The target was a thiol-disulfide isomerase/thioredoxin from Bacilli.

Target sequence: MRTFEELQTIEAVDSFITSHVLSFVYISRTGCSVCHALLPQVGELMEKFPEIRLAHVNSAEVEEVAERFTVFSVPALLLFVEGKEYLREARAVHMSLFEEKLQKIYEGYMN

Starting binder: PLNMDFETAERRMRNLYGIELNEGEREIVRERLREFLRRIAEEEEELDEEEEEERLEERFREFIIMVALQILRRRRQQ

Predicted complex (target, then binder):
């Protein structure tokens, strides 16, 4: 299972997204049991996509992410390519559909 | 109404993905758009007009994403 870099400020989030060619941000919130259950599944899935850099943000600690990224429900799964958002899933995440979309983007960019 | 022309695709690539197309890249987008529109025109319509427009909007968004990725990949390989 891949691990996630913990980002604690909005500046760290913005820096993470702009510093990496492929970046993925998992947004959770304190008290979100679905977020806890889903995170390890996402970490396992991301073993298939080793070039994507992984970060986690707790929106209760970094309240700016809601407005900055238009995120109004958690969990939120955001993929960025060269600093721009290409894929987003939130709330009721269908993991096989998410994987399918992620695979298309990863292969489209990498190959 | 949904507008699936080159000007719209170029504007979206610029505004959403920060991609300013050069002359060679504009030709790539035009060719891919021509192919996309041909495929759309050949499909049978099985949905009502509202559902069909929503489906086309999703397909056009995916088209723009995939062409944007193709352009980024080519820039990395050059």
């Amino acid at each position: 299972m891949r691990t996630f870099e913990e980002l604690q400020t909005i500046e760290a989030v913005d820096s993470f997204i702009t510093s990496h060619v492929l970046s993925f941000v998992y947004i959770s919130r304190t008290g979100c049991s679905v977020c806890h259950a889903l995170l390890p599944q996402v970490g396992e899935l991301m073993e298939k996509f080793p070039e994507i850099r992984l970060a986690h943000v707790n929106s209760a600690e970094v309240e700016e992410v809601a407005e900055r990224f238009t995120v109004f429900s958690v969990p939120a799964l955001l993929l960025f390519v060269e600093g721009k958002e290409y894929l987003r899933e939130a709330r009721a995440v269908h993991m096989s559909l998410f994987e399918e979309k992620l695979q298309k983007i990863y292969e489209g960019y990498m190959n | 109404p949904l507008n699936m022309d080159f000007e719209t695709a170029e504007r979206r690539m610029r505004n959403l993905y920060g991609i300013e197309l050069n002359e060679g890249e504009r030709e790539i987008v035009r060719e891919r758009l021509r192919e996309f529109l041909r495929r759309i025109a050949e499909e049978e319509e099985e949905l009502d007009e509202e559902e069909e427009e929503e489906r086309l909007e999703e397909r056009f968004r995916e088209f723009i994403i995939m062409v944007a990725l193709q352009i980024l990949r080519r820039r990395r390989q050059q």

Every structure and every change in binding here was predicted by computer, not measured.

In the R59Q mutant, the binder's predicted hold on the target was essentially unchanged. Position 59, on the binder's third helix, made no lasting contact as either arginine or glutamine, so the starting design remained the reference, the best design so far.

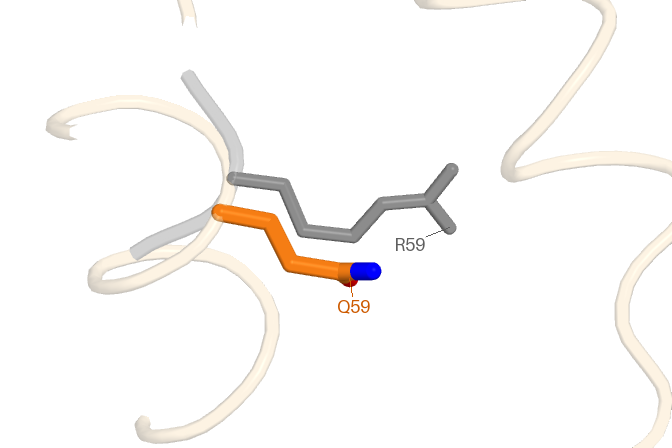
R59Q, with the old side chain gray and the new one orange; target residues, blue in other close-ups, are too distant to appear. In every panel, a dashed line is a polar contact in that particular model; a bond that most other predictions lack is treated as absent in the text.

Honestly, the L69F mutant looked like a big step backward in the prediction. The leucine, also on helix 3, had nestled against the target's V81, Y86, I105 and Y109. With phenylalanine, the binder could not be placed reliably, which suggested that this hydrophobic patch had no room for the ring.

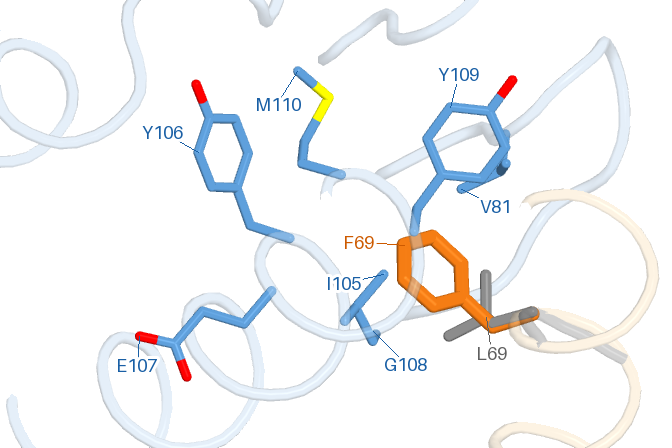
L69F laid onto the reference pose, with target residues including V81, I105, G108 and Y109.

The predicted effect of L69E+R73K was much weaker binding. The binder's R73, a turn beyond L69, had hydrogen-bonded to the target's G108 backbone and rested against Y109 and N111. Now the binder sat differently, and neither new residue kept a contact. A carboxylate would suit the hydrophobic patch poorly, but the two effects could not be separated.

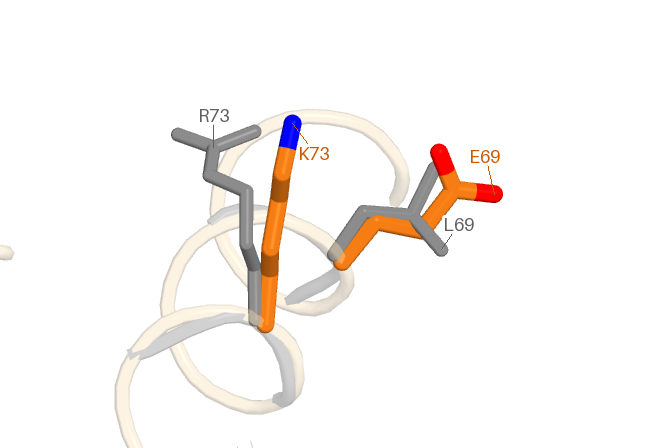
L69E+R73K, with the old binder laid onto the new pose and no target residue near enough to draw.

In the L16F+G18R mutant, the modelled hold was far weaker. Binder position 16, in helix 1, only grazed the target's K84 before and after. In the adjoining loop, glycine had also just brushed K84, whereas arginine pressed against it. Repulsion between those positive charges may have contributed.

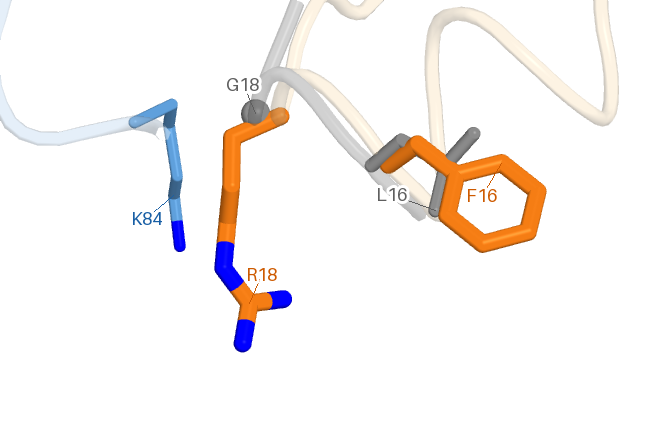
L16F+G18R beside the target's K84.

The L69R mutant looked like a major predicted setback. Leucine's hydrophobic contacts gave way to an uncertain arrangement, plausibly because a long, charged side chain was costly to bury against the target's V81 and I105.

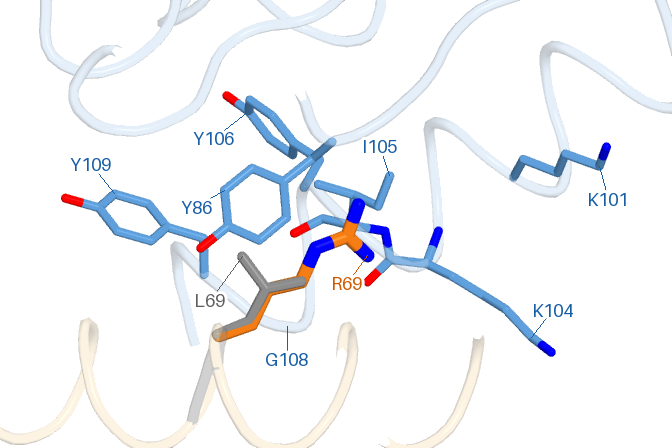
L69R laid onto the reference pose, with target residues including Y86, K104, I105 and Y109.

The expected effect of Y17R was a large loss of binding. This helix 1 tyrosine had lain against the target's Y86, and with arginine no dependable complex emerged. Contact between the two aromatic side chains probably helped seat the binder.

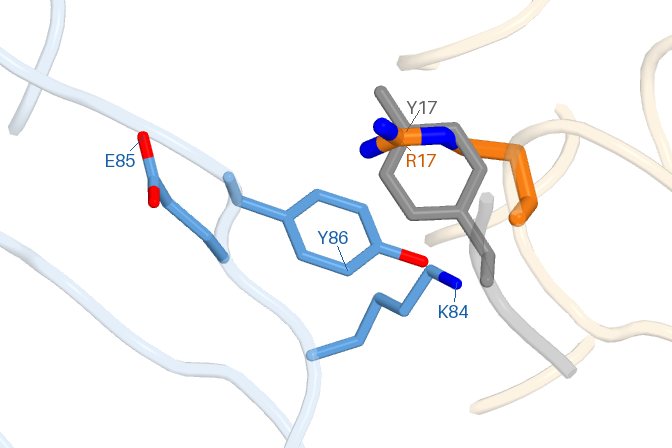
Y17R near the target's K84, E85 and Y86.

In the R76K mutant, the computed hold was weaker. Both side chains, near the end of the binder's helix 3, leaned on the target's Y109, so the contacts did not explain the loss. Perhaps arginine's flat guanidinium group suited the ring better than lysine's amine.

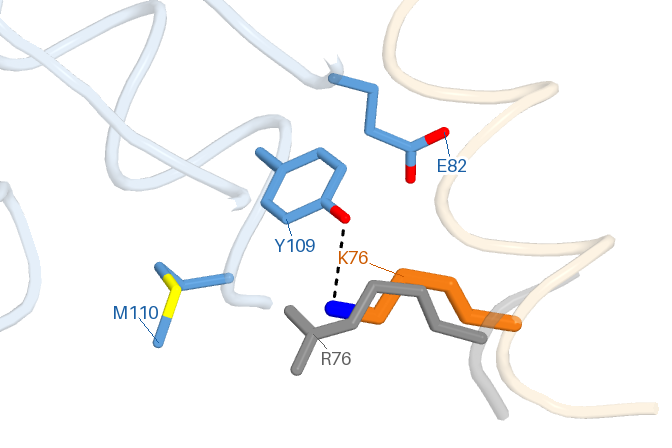
R76K with the target's E82, Y109 and M110.

Honestly, the L69V mutant looked like an improvement in predicted binding, and it became the reference. Valine kept the target's Y86 and Y109, gave up V81 and I105, and picked up G108. Elsewhere, the binder's I65 gained contact with the target's I105, and its A68 with Y86, although its E62 lost a salt bridge to K104. The shorter hydrophobic side chain may have let helix 3 settle closer.

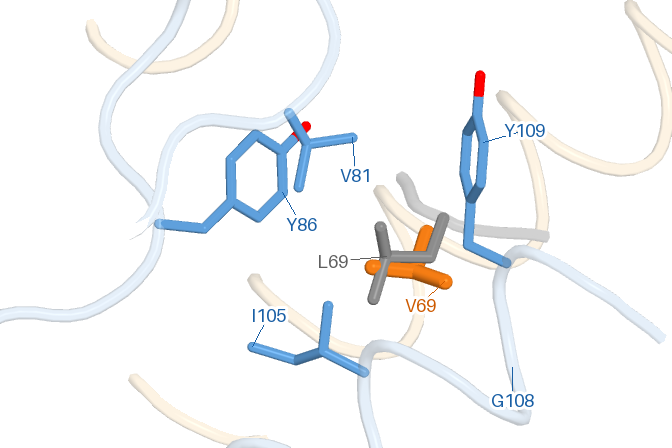
L69V among the target's V81, Y86, I105, G108 and Y109.

The predicted effect of Y17G, made on this new reference, was much weaker binding. Glycine merely skimmed the target's K84 and Y86, where tyrosine had packed against Y86. New contacts from the binder's L16 to Y86 and from its R76 to Y109 did not compensate. As with Y17R, the missing ring seemed to matter.

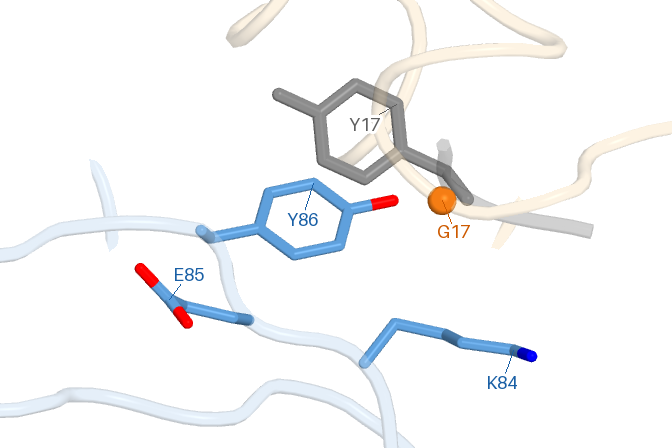
Y17G near the target's K84, E85 and Y86.

In the L16F+Q77R mutant, the predicted hold was weaker. Binder position 16 again hardly met the target's K84. At the tip of helix 3, glutamine had hydrogen-bonded to the backbone of the target's N111, and arginine still bonded to that residue. These similar contacts offered no clear explanation.

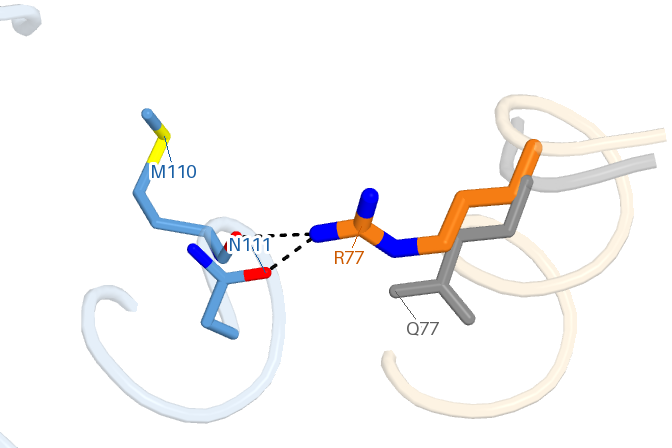
Q77R beside the target's M110 and N111.

The A68F mutant looked like a long step backward in the modelling. The binder's small helix 3 alanine had sat against the target's Y86, and phenylalanine left no convincing fit. The gap there was probably too narrow for a ring.

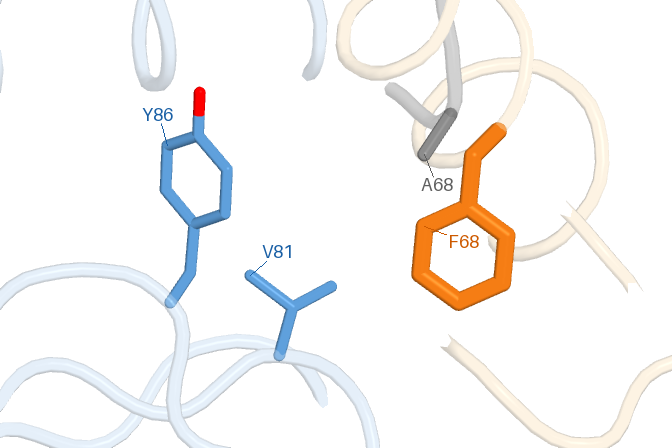
A68F with the target's V81 and Y86.

The expected effect of L16T+R76F was far weaker binding, with no trustworthy placement. The binder's L16 had only brushed the target's K84, but its R76 had both rested on Y109 and hydrogen-bonded to that residue's backbone. A phenylalanine side chain could not supply that bond, though the threonine may also have hurt.

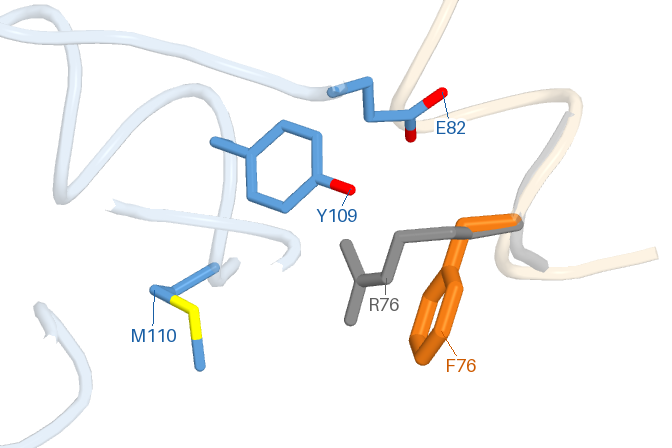
R76F laid onto the reference pose, with the target's E82, Y109 and M110.

In the R76I mutant, the modelled hold was much weaker, and the binder's position was again uncertain. This time the arginine was changed alone. Together with the lysine result, that suggested the target's Y109 favored arginine's reach and hydrogen bonding over charge or hydrophobicity alone.

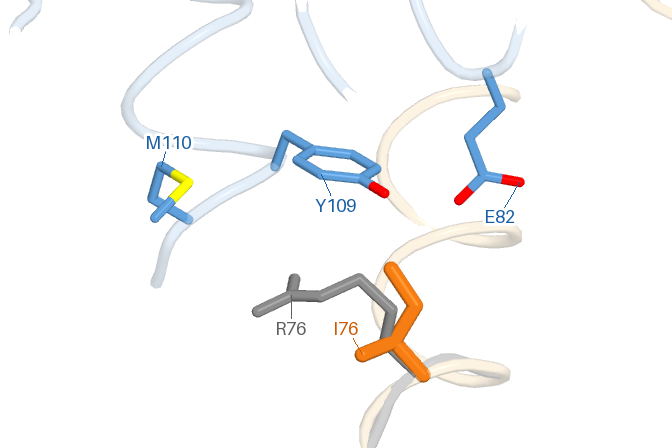
R76I laid onto the reference pose, with the target's E82, Y109 and M110.

Honestly, the A68L mutant looked like a severe predicted loss. Where alanine had fitted against the target's Y86, leucine yielded no reliable complex. With phenylalanine faring similarly, bulk seemed the likely problem.

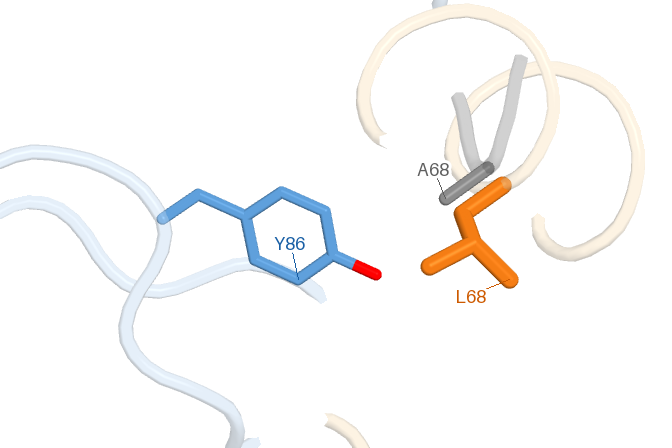
A68L beside the target's Y86.

The predicted effect of A68S was stronger binding, and it joined L69V in the reference. Serine lay against the target's Y86 just as alanine had, presumably being small enough to fit. No new hydrogen bond appeared, so the contacts left the gain unexplained.

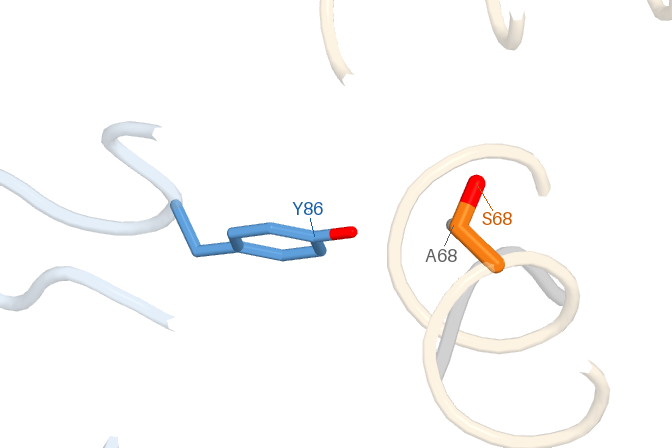
A68S beside the target's Y86.

In the R73V+Q77R mutant, the computed hold was far weaker, and the binder found no clear seat. Its R73 had lain along the target's Y109 and N111 and bonded to the N111 backbone, while Q77 had scarcely reached N111. Valine lacked the length and donor groups to replace arginine, but Q77R had also featured in an earlier loss, so neither could be singled out.

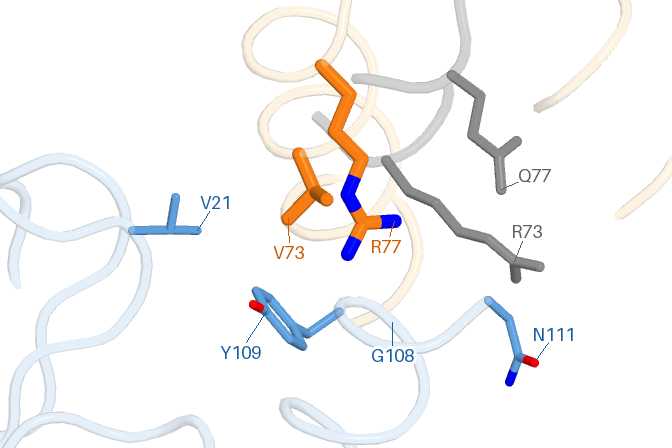
R73V+Q77R with the target's V21, G108, Y109 and N111.

The R61A+Q70E mutant looked like a step forward in predicted binding, and both mutations were kept. Neither helix 3 position held a steady contact with the target before or after. Any benefit was presumably indirect, perhaps through helix stability or a more negative overall charge, and could not be assigned to either mutation.

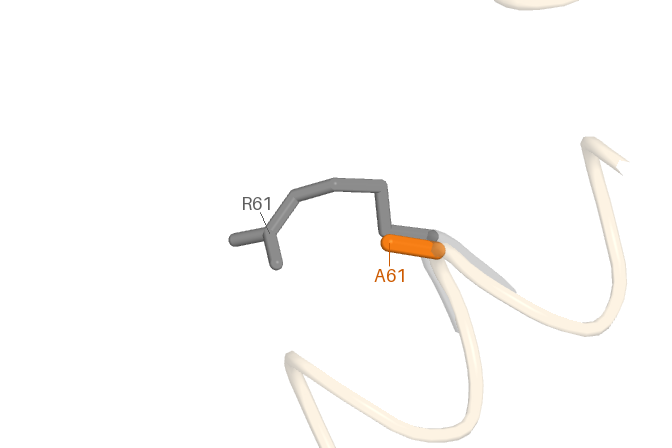
R61A, with no target residue close enough to draw.

The best design overall was therefore R61A+A68S+L69V+Q70E, predicted to bind far better than the start, with a confidently modelled interface.

Final binder: PLNMDFETAERRMRNLYGIELNEGEREIVRERLREFLRRIAEEEEELDEEEEEERLEERFAEFIIMVSVEILRRRRQQ

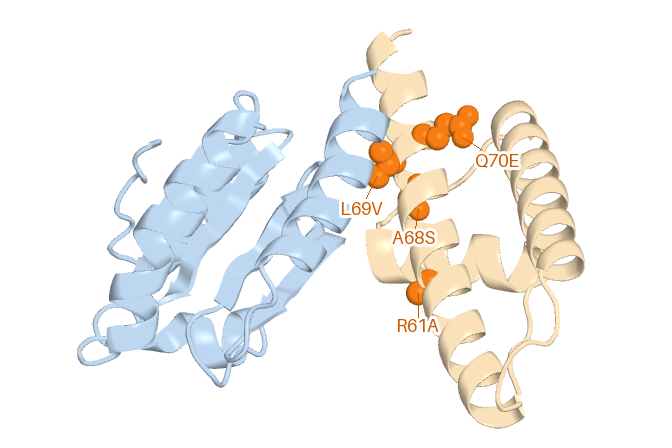
The whole final complex, with the target pale blue, the binder pale orange and the side chains that differ from the start as orange spheres.

So what did this target want? The predictions favored a helix laid across its Y86, I105 and Y109, with compact side chains in the middle. Valine did best at binder position 69, against the target's Y86, G108 and Y109, and serine did best at 68, against Y86. On the flanks, they favored the binder's aromatic Y17 against Y86, and arginines at 73 and 76 that covered Y109 and hydrogen-bonded to the target backbone, although R73 was only ever changed in pairs.

Positions that were never mutated completed the final interface. The binder's hydrophobic I65 and M66 met the target's I105, with M66 also touching K104. Its L72 met the target's E82 and Y109, and its acidic E62 once more formed a salt bridge with K104.

The predictions argued against bulk at binder position 68, a ring or a charge at 69, and replacing Y17 or R76, even with lysine in the latter case. More tentatively, they also disfavored placing a positive charge beside the target's K84.